# Antibody Fv substitutions against the easA carrier domain

The target is the carrier domain of the nonribosomal peptide synthetase easA from Emericella nidulans.

Target sequence: EPETLLERQVQQAWADVLRLPPTQIPIEHKSFLSVGGDSITAMHVVSWLRVRGITVAVRDVLESKSVAQLAQTAEVKD

Starting Fv, numbered sequentially along each chain: VH: EVQLQQSGPELVKPGASVKISCKTSGYTSEDNLIYWVKQSLGKSLEWIGGNLFDLDLPTYKQFFKGKATLTVDKSSSTAYMELRSLTSEDSAVYYCARNEDPFNLAMAFWGQGTSVTVSS VL: DIVMTQSQKFMSTSVGDRVSVTCKSSQNVGNYLAWYQQKPGQSPKALIYSASNRASGVPDHFTGSGSGTDFTLTISNVQSADLAEYFCQQEYNSNFTFGGGTKLEIK

The two are predicted to dock like this:
Amino acid sequence: EPETLLERQVQQAWADVLRLPPTQIPIEHKSFLSVGGDSITAMHVVSWLRVRGITVAVRDVLESKSVAQLAQTAEVKD
Amino acid sequence: EVQLQQSGPELVKPGASVKISCKTSGYTSEDNLIYWVKQSLGKSLEWIGGNLFDLDLPTYKQFFKGKATLTVDKSSSTAYMELRSLTSEDSAVYYCARNEDPFNLAMAFWGQGTSVTVSS
Amino acid sequence: DIVMTQSQKFMSTSVGDRVSVTCKSSQNVGNYLAWYQQKPGQSPKALIYSASNRASGVPDHFTGSGSGTDFTLTISNVQSADLAEYFCQQEYNSNFTFGGGTKLEIK
């Protein structure tokens, strides 16, 4: 379960982009690649978050070990 | 301004391999994908795959897995596509292309194309 | 694979006319659709991204519309330089696919 709003938004981004229920996207212990992501879907995650005022690098989407870790890299716009 | 310069035409025999280069220049972003596209004579465009330039992390269309290998040499700012076990069905013009940024995945910049002709 | 269908392979028109090129996807792709122009002997050129946004430097007589499964590229006040083949392409998933193309001929 997500502990922050930002973790929920990152989880939802992965879920929407990968066409999976959010319940299949763990907050910890699973990387984007391990849940079925790739370079293209990573770019979609970046775009999904950016239109919602959240900035992450594509490298961080692909290299973070979890939703929680990716959330820690994010920059949030007011 | 972004430019993509591809290697020259190839005339090869069946069973051979070719490696096409795509050198990028001009303004660059670390979040760019390099796409590869096939266009056979009289046919539509076929997406082969995309390679994330900075991580050299390719994604392939299933049909082209085993046929194409996508790589990047960051030190020369060059992406490559190798096509193996060529047949006459592989004769086509091959393009590299690039997106503008992660927000826009459309193929904004295109190379000039590389003609590959496979003949006996 | 998401199949992109351009039902008209050829269209003929005259300078000054308005023409619509259609594209239908086999499933909902939202607005993840691009249009490309390929003039004879040239590389493709991006015209429209995200269904309706003109790419940089594209004249405003090109208009993209639609969402979901039905998309249209409208060329108003057709000019002789618009002689080209037009392709739609979905970027909804990581298996990009193109339409079969529509060749626009200028009478």
């Amino acid at each position: 379960e997500p502990e922050t709003l930002l973790e929920r938004q990152v989880q939802q981004a992965w879920a929407d982009v990968l066409r999976l229920p959010p319940t299949q996207i763990p907050i910890e212990h699973k990387s984007f690649l391990s849940v079925g992501g790739d370079s293209i879907t990573a770019m979609h995650v970046v775009s999904w978050l950016r239109v919602r005022g959240i900035t992450v690098a594509v490298r961080d989407v692909l290299e973070s070990k979890s939703v929680a870790q990716l959330a820690q890299t994010a920059e949030v716009k007011d | 301004e972004v430019q993509l310069q591809q290697s020259g035409p190839e005339l090869v025999k069946p069973g051979a391999s070719v490696k096409i280069s795509c050198k990028t220049s001009g303004y660059t972003s670390e979040d760019n994908l390099i796409y590869w596209v096939k266009q056979s004579l009289g046919k539509s465009l076929e997406w082969i795959g995309g390679n994330l330039f900075d991580l050299d992390l390719p994604t392939y269309k299933q049909f082209f897995k085993g046929k194409a290998t996508l790589t990047v040499d960051k030190s020369s700012s060059t992406a490559y596509m190798e096509l193996r076990s060529l047949t006459s069905e592989d004769s086509a013009v091959y393009y590299c292309a690039r997106n503008e940024d992660p927000f826009n995945l459309a193929m904004a910049f295109w190379g000039q194309g590389t003609s590959v002709t496979v003949s006996s | 694979d998401i199949v992109m269908t351009q039902s008209q392979k050829f269209m003929s028109t005259s300078v000054g006319d308005r023409v619509s090129v259609t594209c239908k996807s086999s499933q909902n792709v939202g607005n993840y659709l691009a249009w490309y122009q390929q003039k004879p002997g040239q590389s493709p050129k991006a015209l429209i991204y995200s269904a309706s946004n003109r790419a940089s430097g594209v004249p405003d007589h090109f208009t993209g519309s639609g969402s979901g499964t039905d998309f249209t590229l409208t060329i108003s006040n057709v000019q002789s330089a618009d002689l080209a083949e037009y392709f739609c392409q979905q970027e909804y998933n990581s298996n990009f696919t193109f339409g079969g193309g529509t060749k626009l001929e200028i009478k």

All structures and effects described here come from computational prediction, and none is confirmed by experiment.

## CDR-H1 and CDR-H2 around Ser39 and Ile40

The first variant is H:L52F + H:L57T (H: and L: mark the antibody's heavy and light chains; unprefixed residues are the target's). H:Leu52 rests on Val58, while H:Leu57 contacts Leu62 and forms a backbone hydrogen bond to Ser39. Once the pair is substituted, the predicted interaction is undermined, so the starting design remains the template. H:Phe52 reaches more residues, but H:Thr57 trades Leu62 for another bond to Ser39, possibly a poor exchange of buried nonpolar surface.

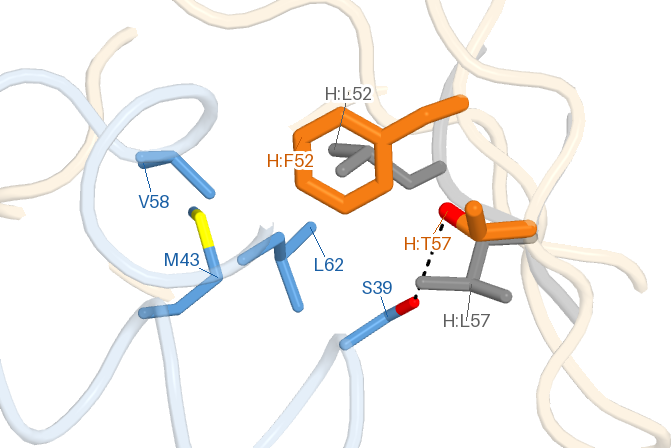
H:L52F + H:L57T beside Ser39, Met43, Val58 and Leu62, with old side chains gray, new ones orange and target residues blue. These views use one predicted model apiece and draw its polar contacts as dashes; the description keeps to bonds found in a majority of the models.

H:L33R + H:T59V replaces two neighbors of Ile40, of which H:Leu33 also touches Met43. Modelled binding of this mutant is diminished. H:Arg33 keeps both contacts and H:Val59 adds Asp38, but packing elsewhere on Met43, Val58 and Leu62 is lost. A charge beside two nonpolar side chains is a plausible cost.

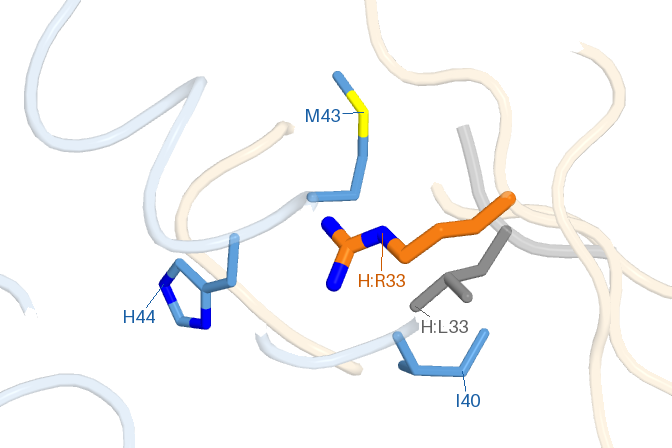
H:L33R near Ile40, Met43 and His44, with the old binder superposed on the new pose.

In H:L55W + L:Y32H, the original leucine lies against Arg59 and Leu62, and the tyrosine against His44. The change seems to do nothing to predicted binding, and the template is kept. H:Trp55 has the same partners and L:His32 only grazes His44, suggesting that both sites allow some variation.

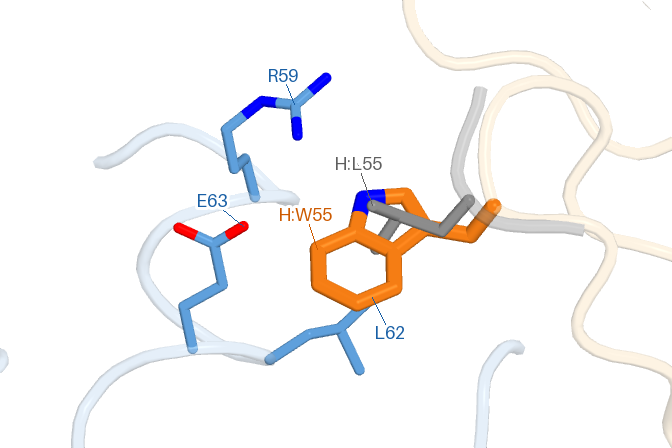
H:L55W with Arg59, Leu62 and Glu63.

H:L57N + H:N99H alters the leucine on Ser39 and Leu62, and a CDR-H3 asparagine that just brushes Met43. Predicted affinity goes down. H:His99 stays marginal, while H:Asn57 keeps the backbone bond but loses Leu62. As with threonine, the missing nonpolar contact is a likely cause.

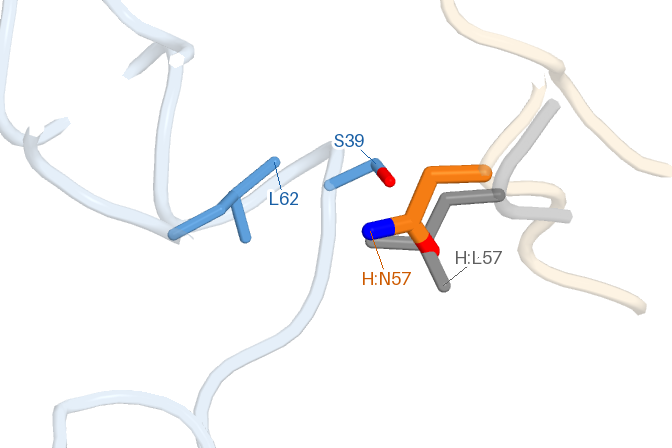
H:L57N with Ser39 and Leu62.

H:T59R + L:Y92S exchanges the threonine on Ile40 and a CDR-L3 tyrosine that packs against and hydrogen-bonds to Arg19. When both are introduced, computed binding holds steady, and neither is adopted. H:Arg59 forms a salt bridge with Asp38, whereas L:Ser92 hardly reaches Arg19, so gain and loss may cancel.

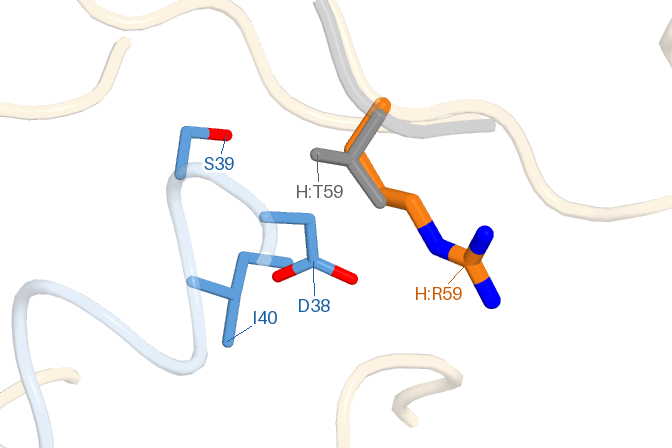
H:T59R with Asp38, Ser39 and Ile40.

H:L33P + L:Y32H + L:S94G changes the leucine on Ile40 and Met43, the tyrosine on His44, and a serine that bonds to Asp38 and touches Ile40. Once these are made, the predicted interaction is severely undermined. The model cannot place the antibody reliably, so no contacts explain the result. Proline could distort CDR-H1, and glycine lacks the serine's hydroxyl.

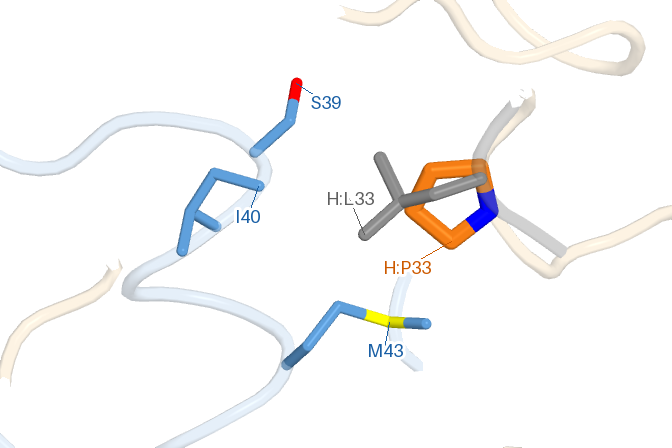
H:L33P near Ser39, Ile40 and Met43, with the variant superposed on the template's pose.

H:L33F + H:N99G + L:Y32F revisits the leucine on Ile40 and Met43, the asparagine near Met43 and the tyrosine on His44. The mutant shows diminished binding in the model. Both phenylalanines retain the old contacts, H:Phe33 adds Ser39, and H:Gly99 makes no lasting contact. However, H:Thr59 leaves Ile40 and H:Pro102 leaves Met43, perhaps because the ring at H:33 crowds its neighbors.

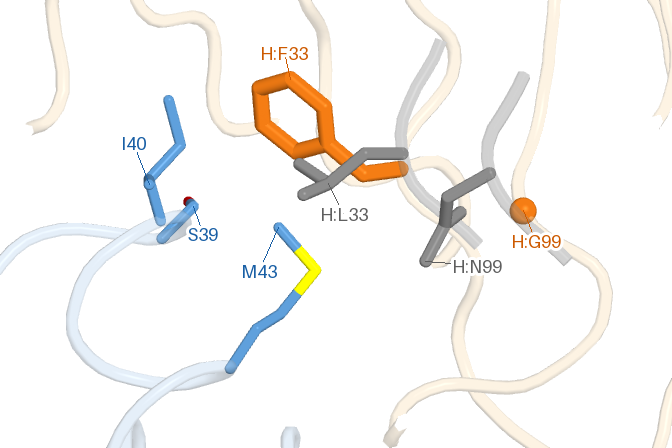
H:L33F + H:N99G with Ser39, Ile40 and Met43.

## CDR-H2 and the CDR3 loops

H:L55M + H:L57F + L:S94T replaces the leucine on Arg59 and Leu62, the leucine on Ser39 and Leu62, and the serine on Asp38 and Ile40. The change seems to help predicted binding, and this variant becomes the template. All three keep their partners. H:Phe57 additionally reaches the target's Leu33, L:Thr94 adds Thr41, and H:Thr59 now hydrogen-bonds to Ser39. An aromatic ring spanning two target leucines is a reasonable explanation, although no substitution is tested alone.

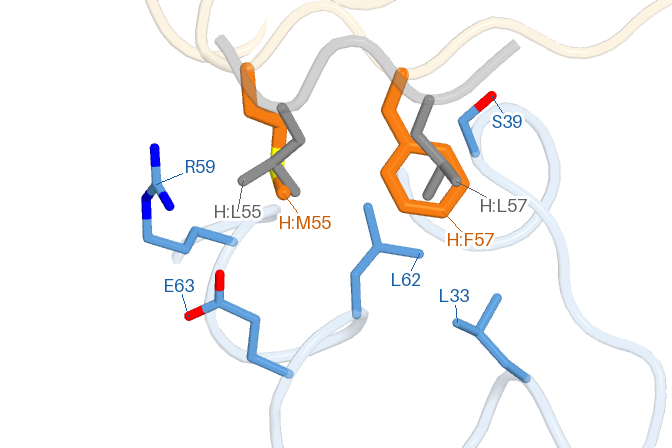
H:L55M + H:L57F with Leu33, Ser39, Arg59, Leu62 and Glu63.

H:F57S + H:T59D + H:P102K removes that ring, the threonine contacting Asp38, Ser39 and Ile40, and a proline whose backbone bonds to Ser47. Predicted affinity falls sharply. No trustworthy complex emerges, but in the template's geometry the aspartate would face Asp38 and the lysine would lie near Arg50, both potentially repulsive pairings.

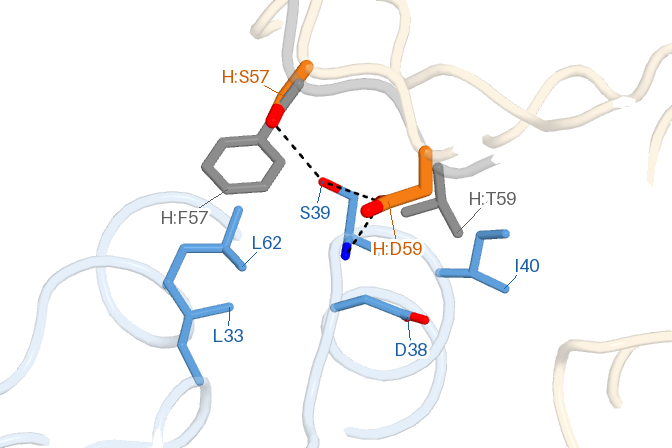
H:F57S + H:T59D with Leu33, Asp38, Ser39, Ile40 and Leu62.

H:F103L + L:T94S changes the phenylalanine on Arg50 and Val51 and reverts the threonine on Asp38, Ile40 and Thr41. When the pair is introduced, modelled binding improves, giving a new template. H:Leu103 keeps both partners, L:Ser94 gives up only Thr41, and H:Asp31 gains contacts with Met43 and Val58. The smaller side chains may let the heavy chain settle closer.

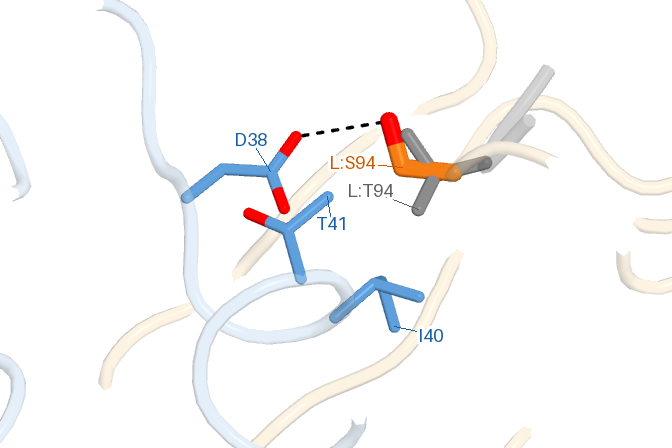
L:T94S with Asp38, Ile40 and Thr41.

In H:P102A + L:Y92K, the proline now sits on Val46 and Arg50 and the tyrosine on Arg19. Once both are replaced, the computed interaction weakens. H:Ala102 retains only the backbone bond to Ser47, and L:Lys92 brings a positive charge close to Arg19. Lost packing and repulsion could each contribute.

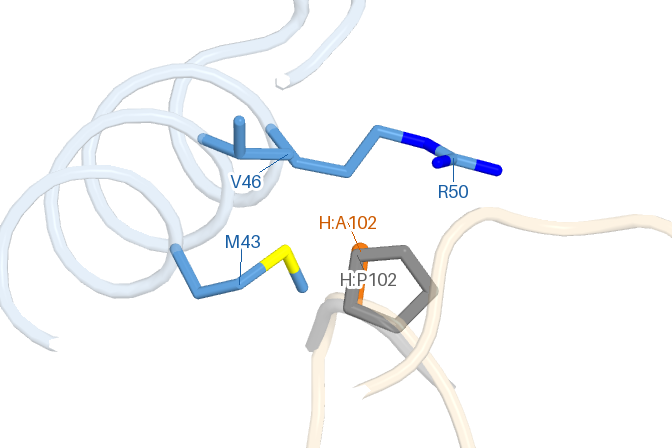
H:P102A with Met43, Val46 and Arg50.

L:Y32D + L:Y92D replaces two tyrosines at Arg19, the first in faint contact and the second packed against it. Predicted binding is preserved, and the template stands. L:Asp92 forms a salt bridge with Arg19, but L:Asp32 makes no stable contact and several heavy-chain contacts lapse, which may offset the charge pairing.

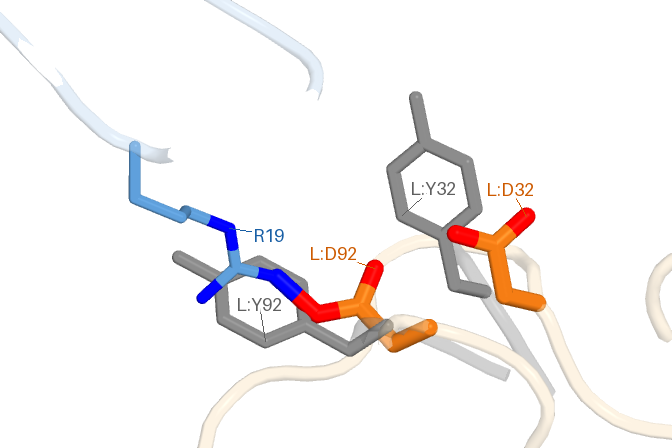
L:Y32D + L:Y92D with Arg19.

H:M55F + H:F57H + H:L103F alters the methionine on Arg59 and Leu62, the ring between Leu33 and Leu62, and the leucine on Arg50 and Val51. The change seems to hurt modelled binding. H:Phe55 adds Glu63, and H:His57 keeps both leucines with an extra bond to Ser39. H:Phe103 shifts from Arg50 to Ser47, and H:Asp31 loses Met43 and its bond to Val58. Either the more polar ring or the restored bulk at H:103 could be responsible.

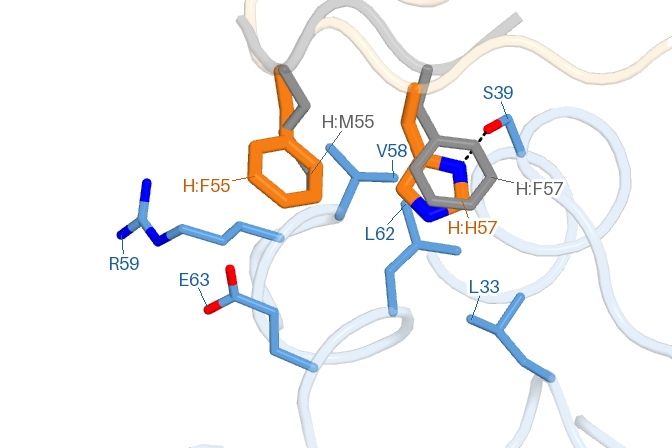
H:M55F + H:F57H with Leu33, Ser39, Val58, Arg59, Leu62 and Glu63.

## The heavy-chain loops from Asp38 to Arg50

H:P102I + H:A108Y replaces the proline on Val46, Ser47 and Arg50, and an alanine with no persistent target contact. Predicted affinity goes up, and both substitutions enter the template. H:Ile102 has the proline's partners and H:Tyr108 stays off the target, so the contacts do not readily explain the gain. Isoleucine may fill the site better, or tyrosine may support the loop.

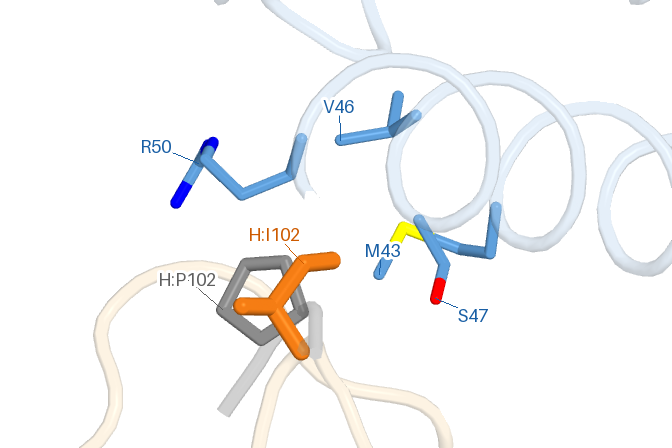
H:P102I with Met43, Val46, Ser47 and Arg50.

H:Y35R + H:T59K + L:Y92G changes a tyrosine grazing Ile40, the threonine bonded to Ser39 and the tyrosine on Arg19. When these are introduced, computed binding declines. H:Lys59 pairs with Asp38 but forfeits the Ser39 bonds, H:Arg35 finds no lasting partner, and L:Gly92 scarcely touches Arg19. The salt bridge apparently cannot cover these losses.

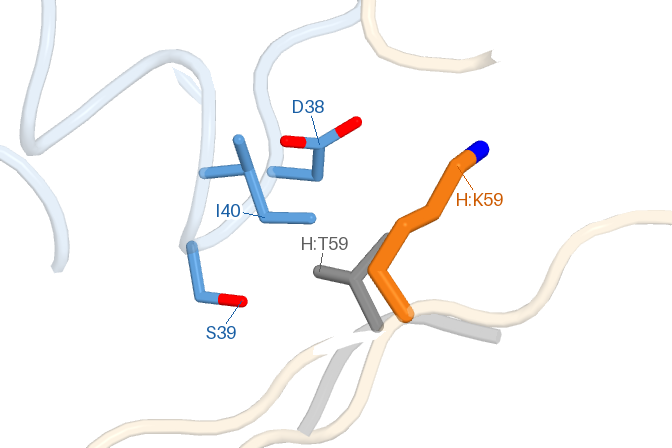
H:T59K with Asp38, Ser39 and Ile40.

H:Y35N + H:F57H + H:I102A replaces the tyrosine near Ile40, the ring on Leu33 and Leu62, and the isoleucine on Val46 and Arg50. Once they are made, the predicted interaction is undermined. H:Asn35 loses touch with the target, H:His57 adds a Ser39 bond but leaves Leu33, and H:Ala102 keeps only its backbone bond. Reduced nonpolar packing again seems the likely cost.

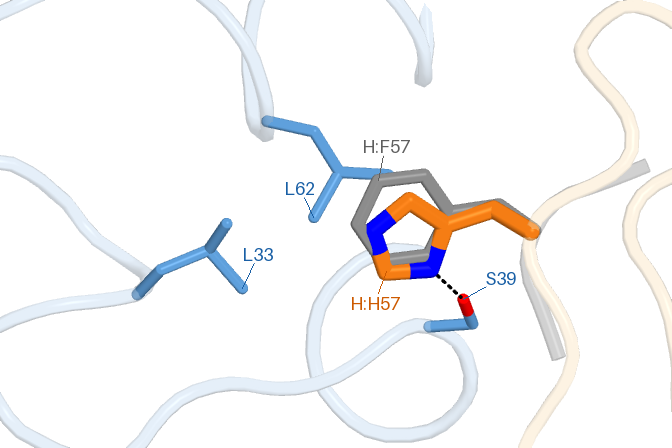
H:F57H with Leu33, Ser39 and Leu62.

H:D31Y + H:M55I exchanges the aspartate on Met43 and the methionine spanning Val58, Arg59 and Leu62. Modelled binding of the mutant is about the same, and the template is retained. H:Tyr31 adds Val46 and hydrogen-bonds to Arg50, but H:Ile102 loses Arg50 and H:Ile55 loses Leu62. Contact appears to be redistributed rather than increased.

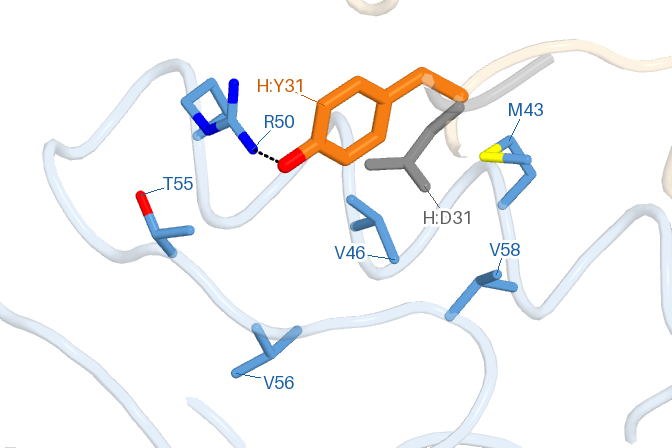
H:D31Y with Met43, Val46, Arg50, Thr55, Val56 and Val58.

H:L33Y + H:G50R + L:Y32S alters the leucine on Ile40 and Met43, a glycine just reaching Ser39 and Ile40, and a tyrosine now resting on Arg19. The change seems to hurt predicted binding badly, and it is discarded. The pose is too uncertain to assign contacts, though two much larger side chains may leave no room for Ile40.

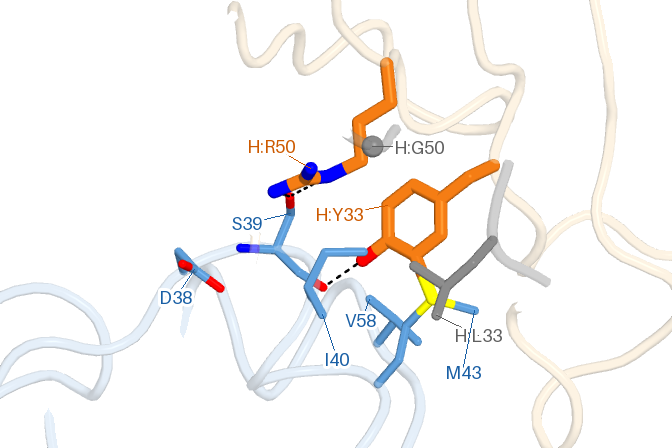
H:L33Y + H:G50R with Asp38, Ser39, Ile40, Met43 and Val58.

## The interface as a whole

The best design carries H:L55M + H:L57F + H:P102I + H:F103L + H:A108Y, with the original light chain. Its interface is modelled with confidence, and its predicted binding far exceeds that of the starting Fv.

Final sequence: VH: EVQLQQSGPELVKPGASVKISCKTSGYTSEDNLIYWVKQSLGKSLEWIGGNLFDMDFPTYKQFFKGKATLTVDKSSSTAYMELRSLTSEDSAVYYCARNEDILNLAMYFWGQGTSVTVSS VL: DIVMTQSQKFMSTSVGDRVSVTCKSSQNVGNYLAWYQQKPGQSPKALIYSASNRASGVPDHFTGSGSGTDFTLTISNVQSADLAEYFCQQEYNSNFTFGGGTKLEIK

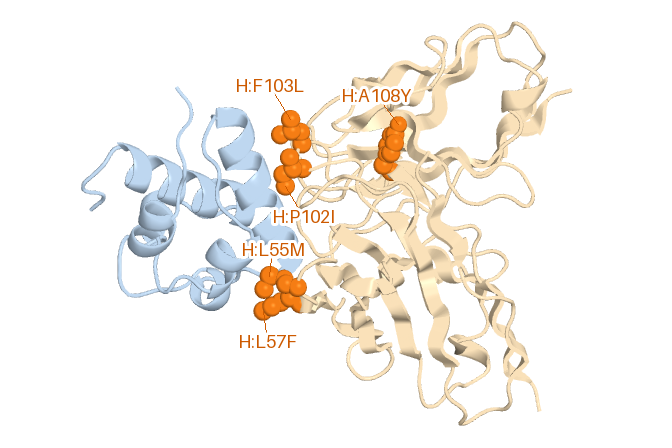
The final complex, with the target pale blue, the binder pale orange and side chains that differ from the start as orange spheres.

Because every variant combines substitutions, preferences at single positions are inferences. The predictions favor nonpolar side chains fitted to the target's helices: phenylalanine at H:57 against Leu33 and Leu62, methionine at H:55 across Val58, Arg59 and Leu62, isoleucine at H:102 on Val46 and Arg50, and leucine at H:103 on Arg50. Ile40 and Met43 appear best served by leucine at H:33, supported by L:Phe96 and H:Leu105.

At the polar edge, the predictions favor small hydroxyl residues, with H:Thr59 bonding to Ser39 and L:Ser94 to Asp38. Tyrosine at L:92 suits Arg19, although serine and aspartate occur in variants with no net change. No variant that adds a salt bridge to Asp38 or Arg19 improves predicted binding. The predictions argue against polar residues at H:57, alanine at H:102, added bulk or charge around Ile40, and like charges facing Arg19, Asp38 or Arg50.